Tuning a nanobody against an archaeal NusA

The target is the probable transcription termination protein NusA from a Candidatus Aenigmatarchaeota archaeon, possibly just one domain of it. The site spans a helical stretch, the neighboring strands and their loops, and mixes charged and nonpolar side chains.

Target sequence: MTIRLNTEAIRIVALFEQITGVAVKDCITDNDSVYFLVEPKKLGLAIGKGGVTIKTLKKMLGREIKVFEYADTPQGLIKNLIPQAREIKINNDQAEIQVNFKDRAAVIGRGGKNINMVKEFLYRMFKIKDIRLR

The binder is a nanobody, whose three variable loops are called CDR1, CDR2 and CDR3.

Starting sequence: QVQLVESGGGLVQAGGSLRLSCAASRSISGASFMGWYRQAPGKQRELVADISLYGSTDYADSVKGRFTIARDNAKNTAYLQMNSLKPEDTAVYYCNAKFYEGEPIDLWGQGTQVTVSS

A model of the two together, with the target as the first chain:
């Protein structure tokens, strides 16, 4: 099944690329947030000096914006999405990620919002459906 | 505590259609996946379709083009539209929701029987 929000995501991606000059690999949206995966080594360019470019986009879209670098391995992408990750093990469609206990709440996010976004990108890119924090 | 309740099963002639519904007793807006599984007599439970929180879908090859999964988070409900039904689709269909509350959690419904007669 195809999600009709893909049309809206296409428009958001076009705006992002126009303003930042950085190519987008993937984009996830919800009512209050937009999440971008961008080409490697371009994160600083997308954010801009002092975060000015992202602040401009946030104002234009009326949503929170988070930007992450794409990676071509599950381990690399997990590390980019979860900077707190220490050890990462991938078994089939399952990822086991070690994080310090003090960081677990932040990695999960309010109502699971952050971990659900992480799961979605990992599913789209690498078909990983099960994530366990250790 | 969340409960999942399936409805819409029954007896239908081959070539017919059914729409299964799965109602949750509370919000499913945090469920990373909602899905439908089925189990025929003497067989293992198999994935039929699932849909992520953000709408990415996966279908068993045997149902592609015939079945469509959807979720409506505002109504706390997932749906499976089953068209062009075949006798081999006969099974008990189970709704599943996957959450993350410190660890992966799978919630399962009680199941609804779908019988497709030739």
């Amino acid at each position: 099944m195809t999600i009709r929000l893909n049309t809206e995501a296409i428009r958001i991606v076009a705006l992002f690329e126009q303003i930042t000059g950085v190519a987008v690999k993937d984009c996830i949206t919800d009512n209050d947030s937009v999440y971008f995966l961008v080409e490697p080594k371009k994160l600083g360019l997308a954010i801009g000096k002092g975060g000015v470019t992202i602040k401009t986009l946030k104002k234009m879209l009326g949503r929170e914006i988070k930007v992450f670098e794409y990676a071509d391995t599950p381990q690399g992408l997990i590390k980019n999405l979860i900077p707190q990750a220490r050890e990462i093990k991938i078994n089939n469609d399952q990822a086991e990620i070690q994080v310090n206990f003090k960081d677990r709440a932040a990695v999960i996010g309010r109502g699971g919002k952050n971990i659900n976004m992480v799961k979605e990108f990992l599913y789209r890119m690498f078909k990983i459906k099960d994530i366990r924090l250790r | 505590q969340v409960q999942l309740v399936e409805s819409g099963g029954g007896l239908v002639q081959a070539g017919g259609s059914l729409r299964l519904s799965c109602a949750a007793s509370r919000s499913i807006s945090g469920a990373s996946f909602m899905g439908w599984y089925r189990q025929a007599p003497g067989k293992q439970r198999e994935l039929v379709a699932d849909i992520s929180l953000y709408g990415s879908t996966d279908y068993a090859d045997s149902v592609k083009g015939r079945f469509t999964i959807a979720r409506d988070n505002a109504k706390n409900t997932a749906y499976l539209q089953m068209n062009s039904l075949k006798p081999e689709d006969t099974a008990v269909y189970y709704c599943n929701a996957k959450f993350y509350e410190g660890e992966p959690i799978d919630l399962w419904g009680q199941g609804t029987q779908v019988t497709v007669s030739s």

Both chains are numbered sequentially, without an antibody numbering scheme. Every structure and outcome here is computed, and none has been checked by experiment. Each step mutates the incumbent, the best design so far, and is compared with it.

The starting nanobody has no reliably modelled position on the target. What does P104D do, exchanging a CDR3 proline for aspartate?

Prediction: The modelled interface improves, and this design becomes the incumbent. The nanobody now has a defined placement, with D104 forming a salt bridge to target K119 and a hydrogen bond to the backbone of target I131. These bonds seem to outweigh its closeness to the like-charged target D130, though removing proline may also free the loop.

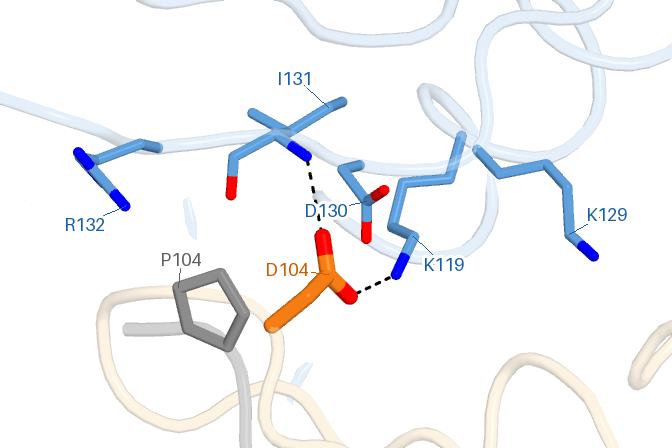
P104D near target K119, D130 and I131, with the old side chain gray, the new one orange and target residues blue. In every panel, a dashed line is a polar contact in that particular model; only those that persist from model to model count as bonds in the text.

How does S32K fare, placing a long, positive side chain in CDR1?

Prediction: It brings a large loss and is dropped. S32 touches target K119 and hydrogen-bonds to it, whereas the lysine variant cannot be placed with confidence. Repulsion between the two lysines is a likely cause.

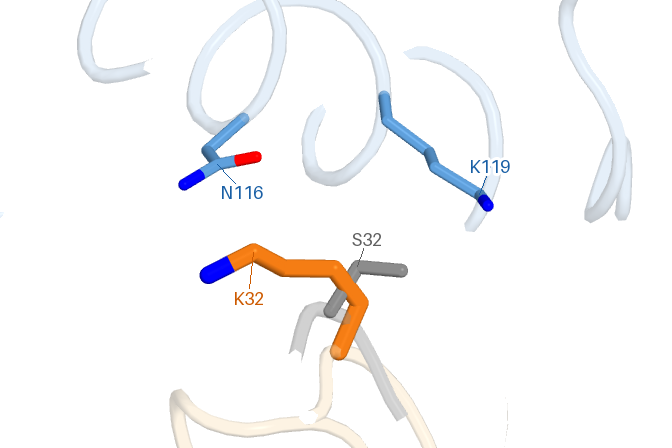
S32K with target N116 and K119.

What follows from Y54L/G102N, a leucine in CDR2 together with an asparagine in CDR3?

Prediction: The pair comes out behind and is set aside. L54 keeps the tyrosine's contacts with target I28 and E120. N102 makes a backbone hydrogen bond to target R104, which glycine only grazed. CDR2 picks up contacts with target Y123 and K127, while binder Y100 leaves target I131. Neither mutation can be blamed individually.

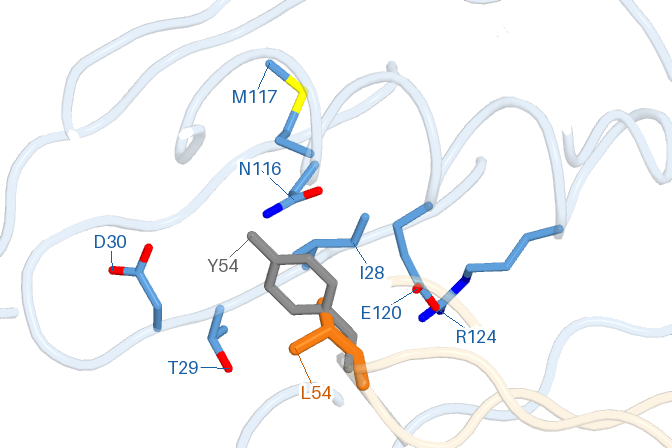
Y54L with target I28, N116, M117 and E120.

What happens with F33R, which replaces an aromatic ring in CDR1 with arginine?

Prediction: The outcome is essentially level, so the incumbent stays. F33 lies against target Y123 and K129, and R33 retains only Y123. The ring appears dispensable here, but arginine offers no evident advantage.

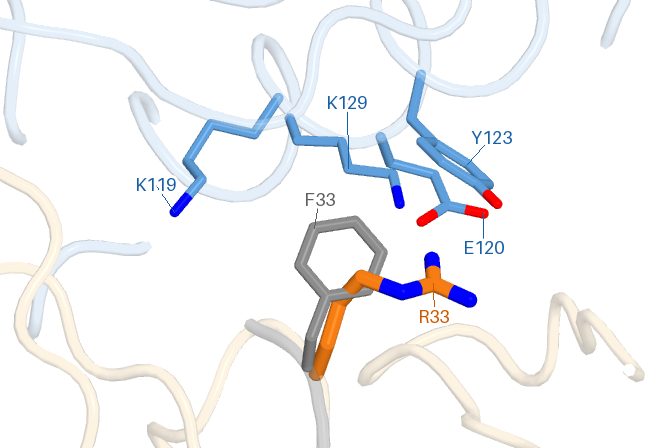
F33R with target Y123 and K129.

And S32N, with a neutral amide in place of the CDR1 serine?

Prediction: This is computed to be favorable and is carried forward. N32 still rests against target K119, but its hydrogen bond goes to target N116 instead. Binder S52 also gains contact with target Y123. Asparagine probably suits the spot because it reaches farther than serine without bringing a positive charge toward K119.

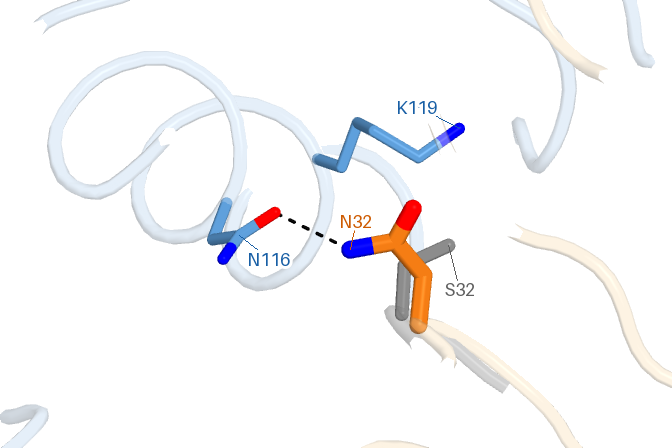
S32N with target N116 and K119.

What is the effect of D50W, trading a small CDR2 acid for a bulky aromatic?

Prediction: The modelled interface deteriorates sharply, and D50 is retained. The aspartate forms a salt bridge with target K129 and a hydrogen bond with target Y123. Tryptophan touches both residues but makes neither bond. Binder F33 and Y37 also lose K129, and S52 loses Y123, suggesting that the bulk disturbs a whole cluster of interactions.

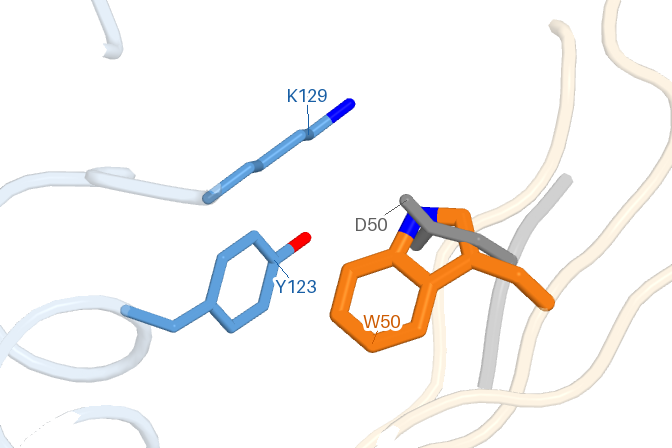
D50W with target Y123 and K129.

How does Y54M compare, swapping the CDR2 tyrosine for flexible methionine?

Prediction: It is a loss, and the incumbent stands. Y54 lies against target I28, N116 and E120, and methionine misses N116. Although binder D50 adds contact with target K129, binder K98 loses a salt bridge to target D130, and binder Y100 parts from target I115 and I131. The broad, rigid ring may help seat the whole nanobody.

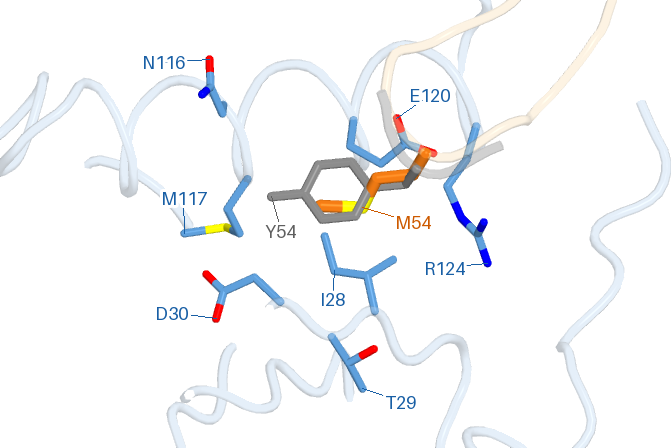
Y54M with target I28, N116 and E120.

What comes of Y100F/E101R, which removes a hydroxyl and reverses a charge in CDR3?

Prediction: The pair comes out ahead, and both mutations are kept. F100 preserves the contacts with target I115, K119 and I131 and adds L133, a largely nonpolar setting that plausibly suits phenylalanine. Position 101 has no lasting target contact before or after. Binder G102 gains a backbone-to-backbone hydrogen bond with L133, binder E103 meets target R132, and binder L53 meets target N116. The credit cannot be divided between the two mutations.

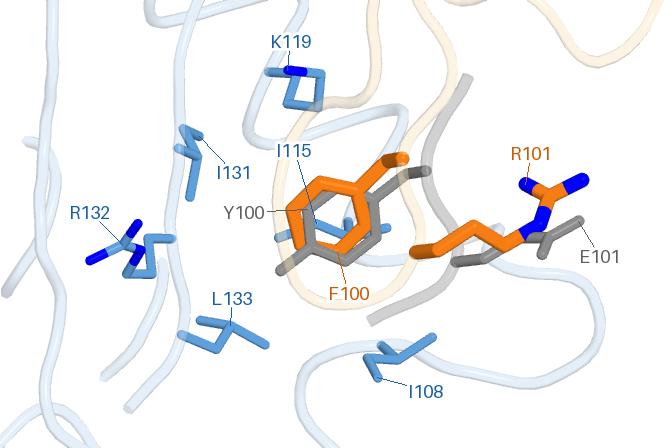
Y100F/E101R with target I115, K119, I131, R132 and L133.

Where does Y54K lead, putting a lysine at this CDR2 position?

Prediction: It is computed to be strongly unfavorable and is discarded. The tyrosine's contacts with target I28, N116 and E120 give way to an uncertain placement of the whole nanobody. Lysine might in principle pair with E120, but that apparently cannot replace the ring's surface.

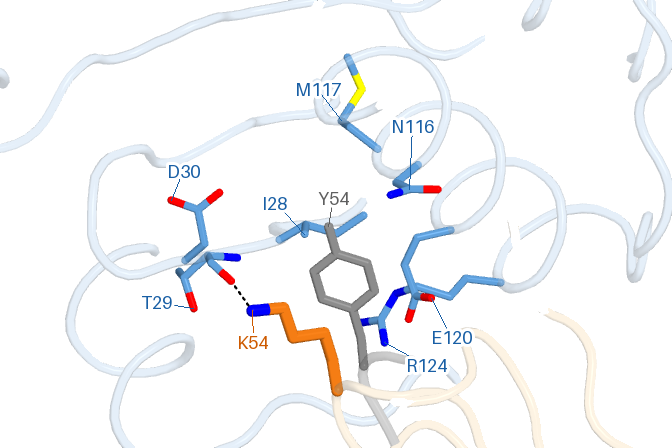
Y54K with target I28, N116 and E120.

What does T57D do by adding a negative charge to CDR2?

Prediction: There is no appreciable change, and T57 stays. Threonine and aspartate both merely brush target Y123, so this side chain seems to have little role in the interface.

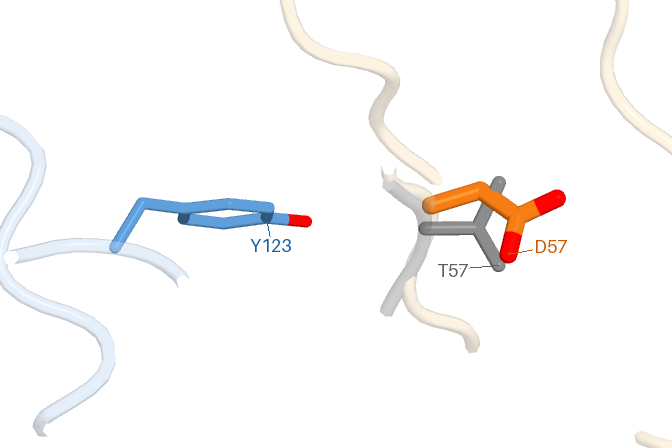
T57D with target Y123.

How about D50F/E103K, an aromatic in CDR2 plus a charge reversal in CDR3?

Prediction: The result is a large loss, and neither mutation is kept. In the incumbent, D50 bonds to target Y123 and K129, while E103 forms a salt bridge with target R132. The variant has neither acid and no dependable binding geometry. Losing both charge pairs is a plausible cause, but their shares are unknown.

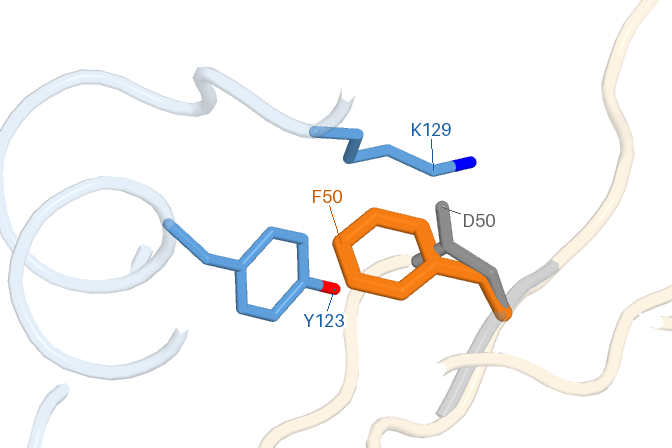
D50F, laid onto the incumbent's pose, with target Y123 and K129.

What is the outcome of Y54R, which offers arginine's flat, charged tip in CDR2?

Prediction: It falls far behind, leaving the incumbent in place. Where tyrosine covers target I28, N116 and E120, arginine yields no trustworthy arrangement. As with lysine, a charge complementary to E120 does not appear to be enough.

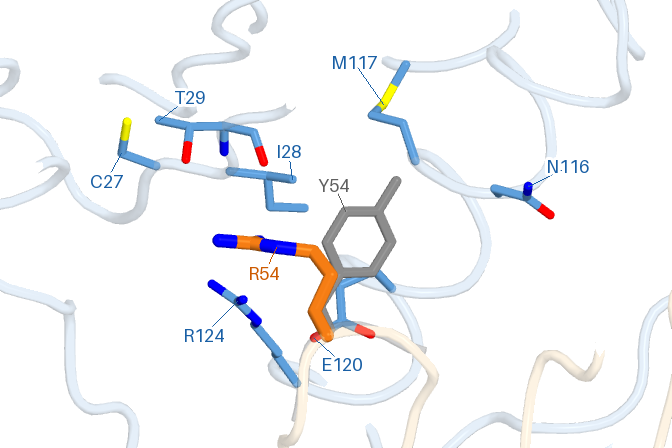
Y54R, laid onto the incumbent's pose, with target I28, N116 and E120.

And Y54E, with a negative charge at the same position?

Prediction: The modelled interface deteriorates severely, and Y54 is retained. The nanobody's placement again becomes uncertain. Glutamate gives up the ring's contacts with target I28 and N116 and could repel target E120. Since both signs of charge fare worse than methionine, the position seems to prefer a neutral side chain, with tyrosine the best of those tried.

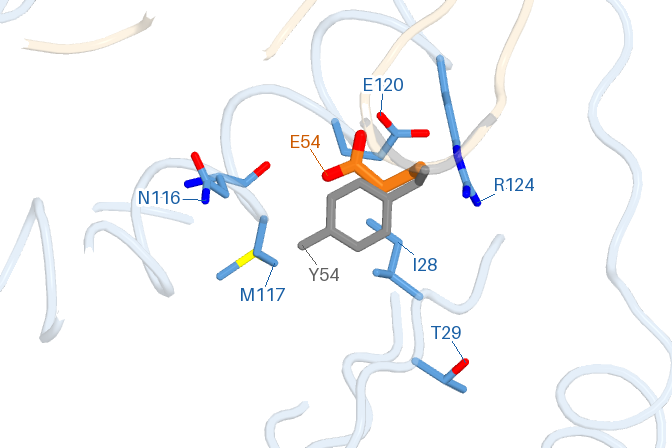
Y54E, laid onto the incumbent's pose, with target I28, N116 and E120.

What does F33R do in CDR1 now that the incumbent also carries S32N/Y100F/E101R?

Prediction: This time it is a gain, and it is adopted. R33 gives up the phenylalanine's contact with target Y123 and lies against the like-charged target K129, which hardly explains the result. Elsewhere, binder D58 gains a salt bridge to K129, and binder G30 and T57 gain backbone hydrogen bonds to target N116 and Y123, respectively. Hydrogen bonds from binder N32 to N116, Y37 to K129 and D50 to Y123 disappear. The benefit probably comes from this rearrangement, and it shows that a mutation's value can depend on the surrounding sequence.

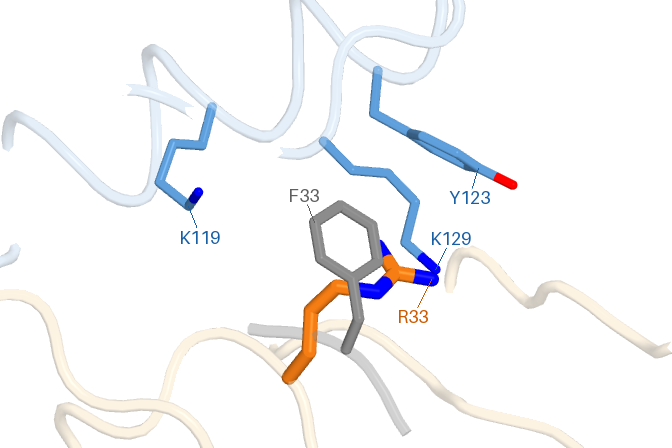
F33R with target K119, Y123 and K129.

How does F100V/G102R fare, shrinking one CDR3 side chain and enlarging another?

Prediction: It comes out far behind and is not kept. F100 now touches target I108, I115, I131 and L133, whereas valine reaches only I115 and K119. R102 keeps the backbone bond to L133 but brings positive charge close to target R104. Binder N32 regains its hydrogen bond to target N116. Lost nonpolar contact and new repulsion could each contribute to the loss.

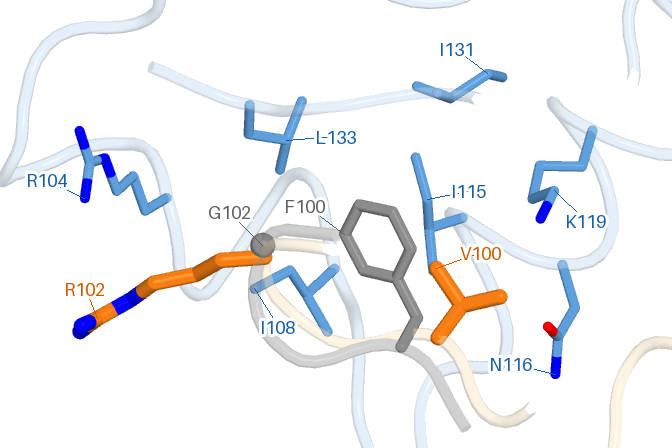
F100V/G102R with target R104, I108, I115, I131 and L133.

What happens with D58I, turning a CDR2 acid into a branched, nonpolar residue?

Prediction: The mutation is computed to be highly unfavorable, so D58 stays. Aspartate forms a salt bridge with target K129, and with isoleucine the nanobody has no convincing placement. That acid may be especially useful with the positive binder R33 also beside K129.

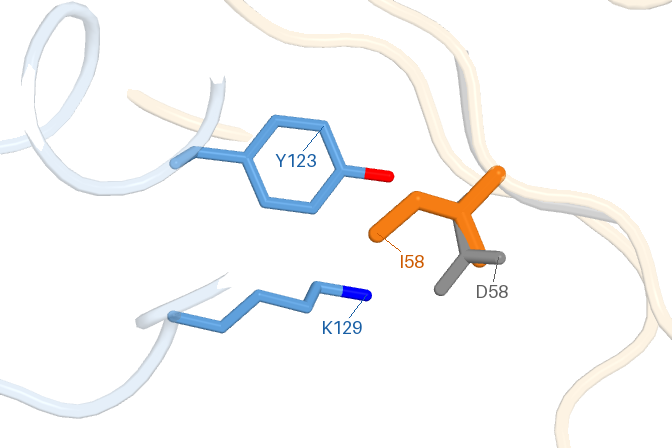
D58I, laid onto the incumbent's pose, with target Y123 and K129.

The best design overall carries S32N/F33R/Y100F/E101R/P104D. It comes out far ahead of the start in the prediction, with a confidently modelled interface.

Final sequence: QVQLVESGGGLVQAGGSLRLSCAASRSISGANRMGWYRQAPGKQRELVADISLYGSTDYADSVKGRFTIARDNAKNTAYLQMNSLKPEDTAVYYCNAKFFRGEDIDLWGQGTQVTVSS

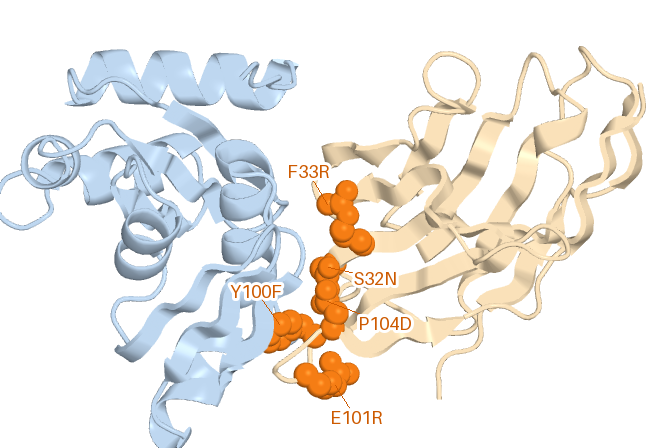
The final complex, with the target pale blue, the binder pale orange and the side chains that differ from the start as orange spheres.

Against this target, the predictions favor two aromatic anchors. Binder Y54 covers target I28, N116, M117 and E120, and binder F100 sits among target I108, I115, I131 and L133. Around them, they favor acids facing the target's lysines: binder D50 and D58 at K129, and binder D104 at K119. Binder E103 lies against target R132, although its value is never tested alone.

They also favor a neutral, polar residue at binder position 32, with asparagine the best tried, and arginine at 33 once the other mutations are present. Hydrogen bonds complete the modelled interface, from binder S52 and S56 to target E120, and from the backbones of binder G30, T57 and G102 to target N116, Y123 and L133, respectively.

The predictions argue against lysine at binder position 32, any charge at 54, a bulky aromatic at 50 and loss of the acid at 58. Shrinking F100 or replacing G102 also looks risky, though those changes appear only in combinations.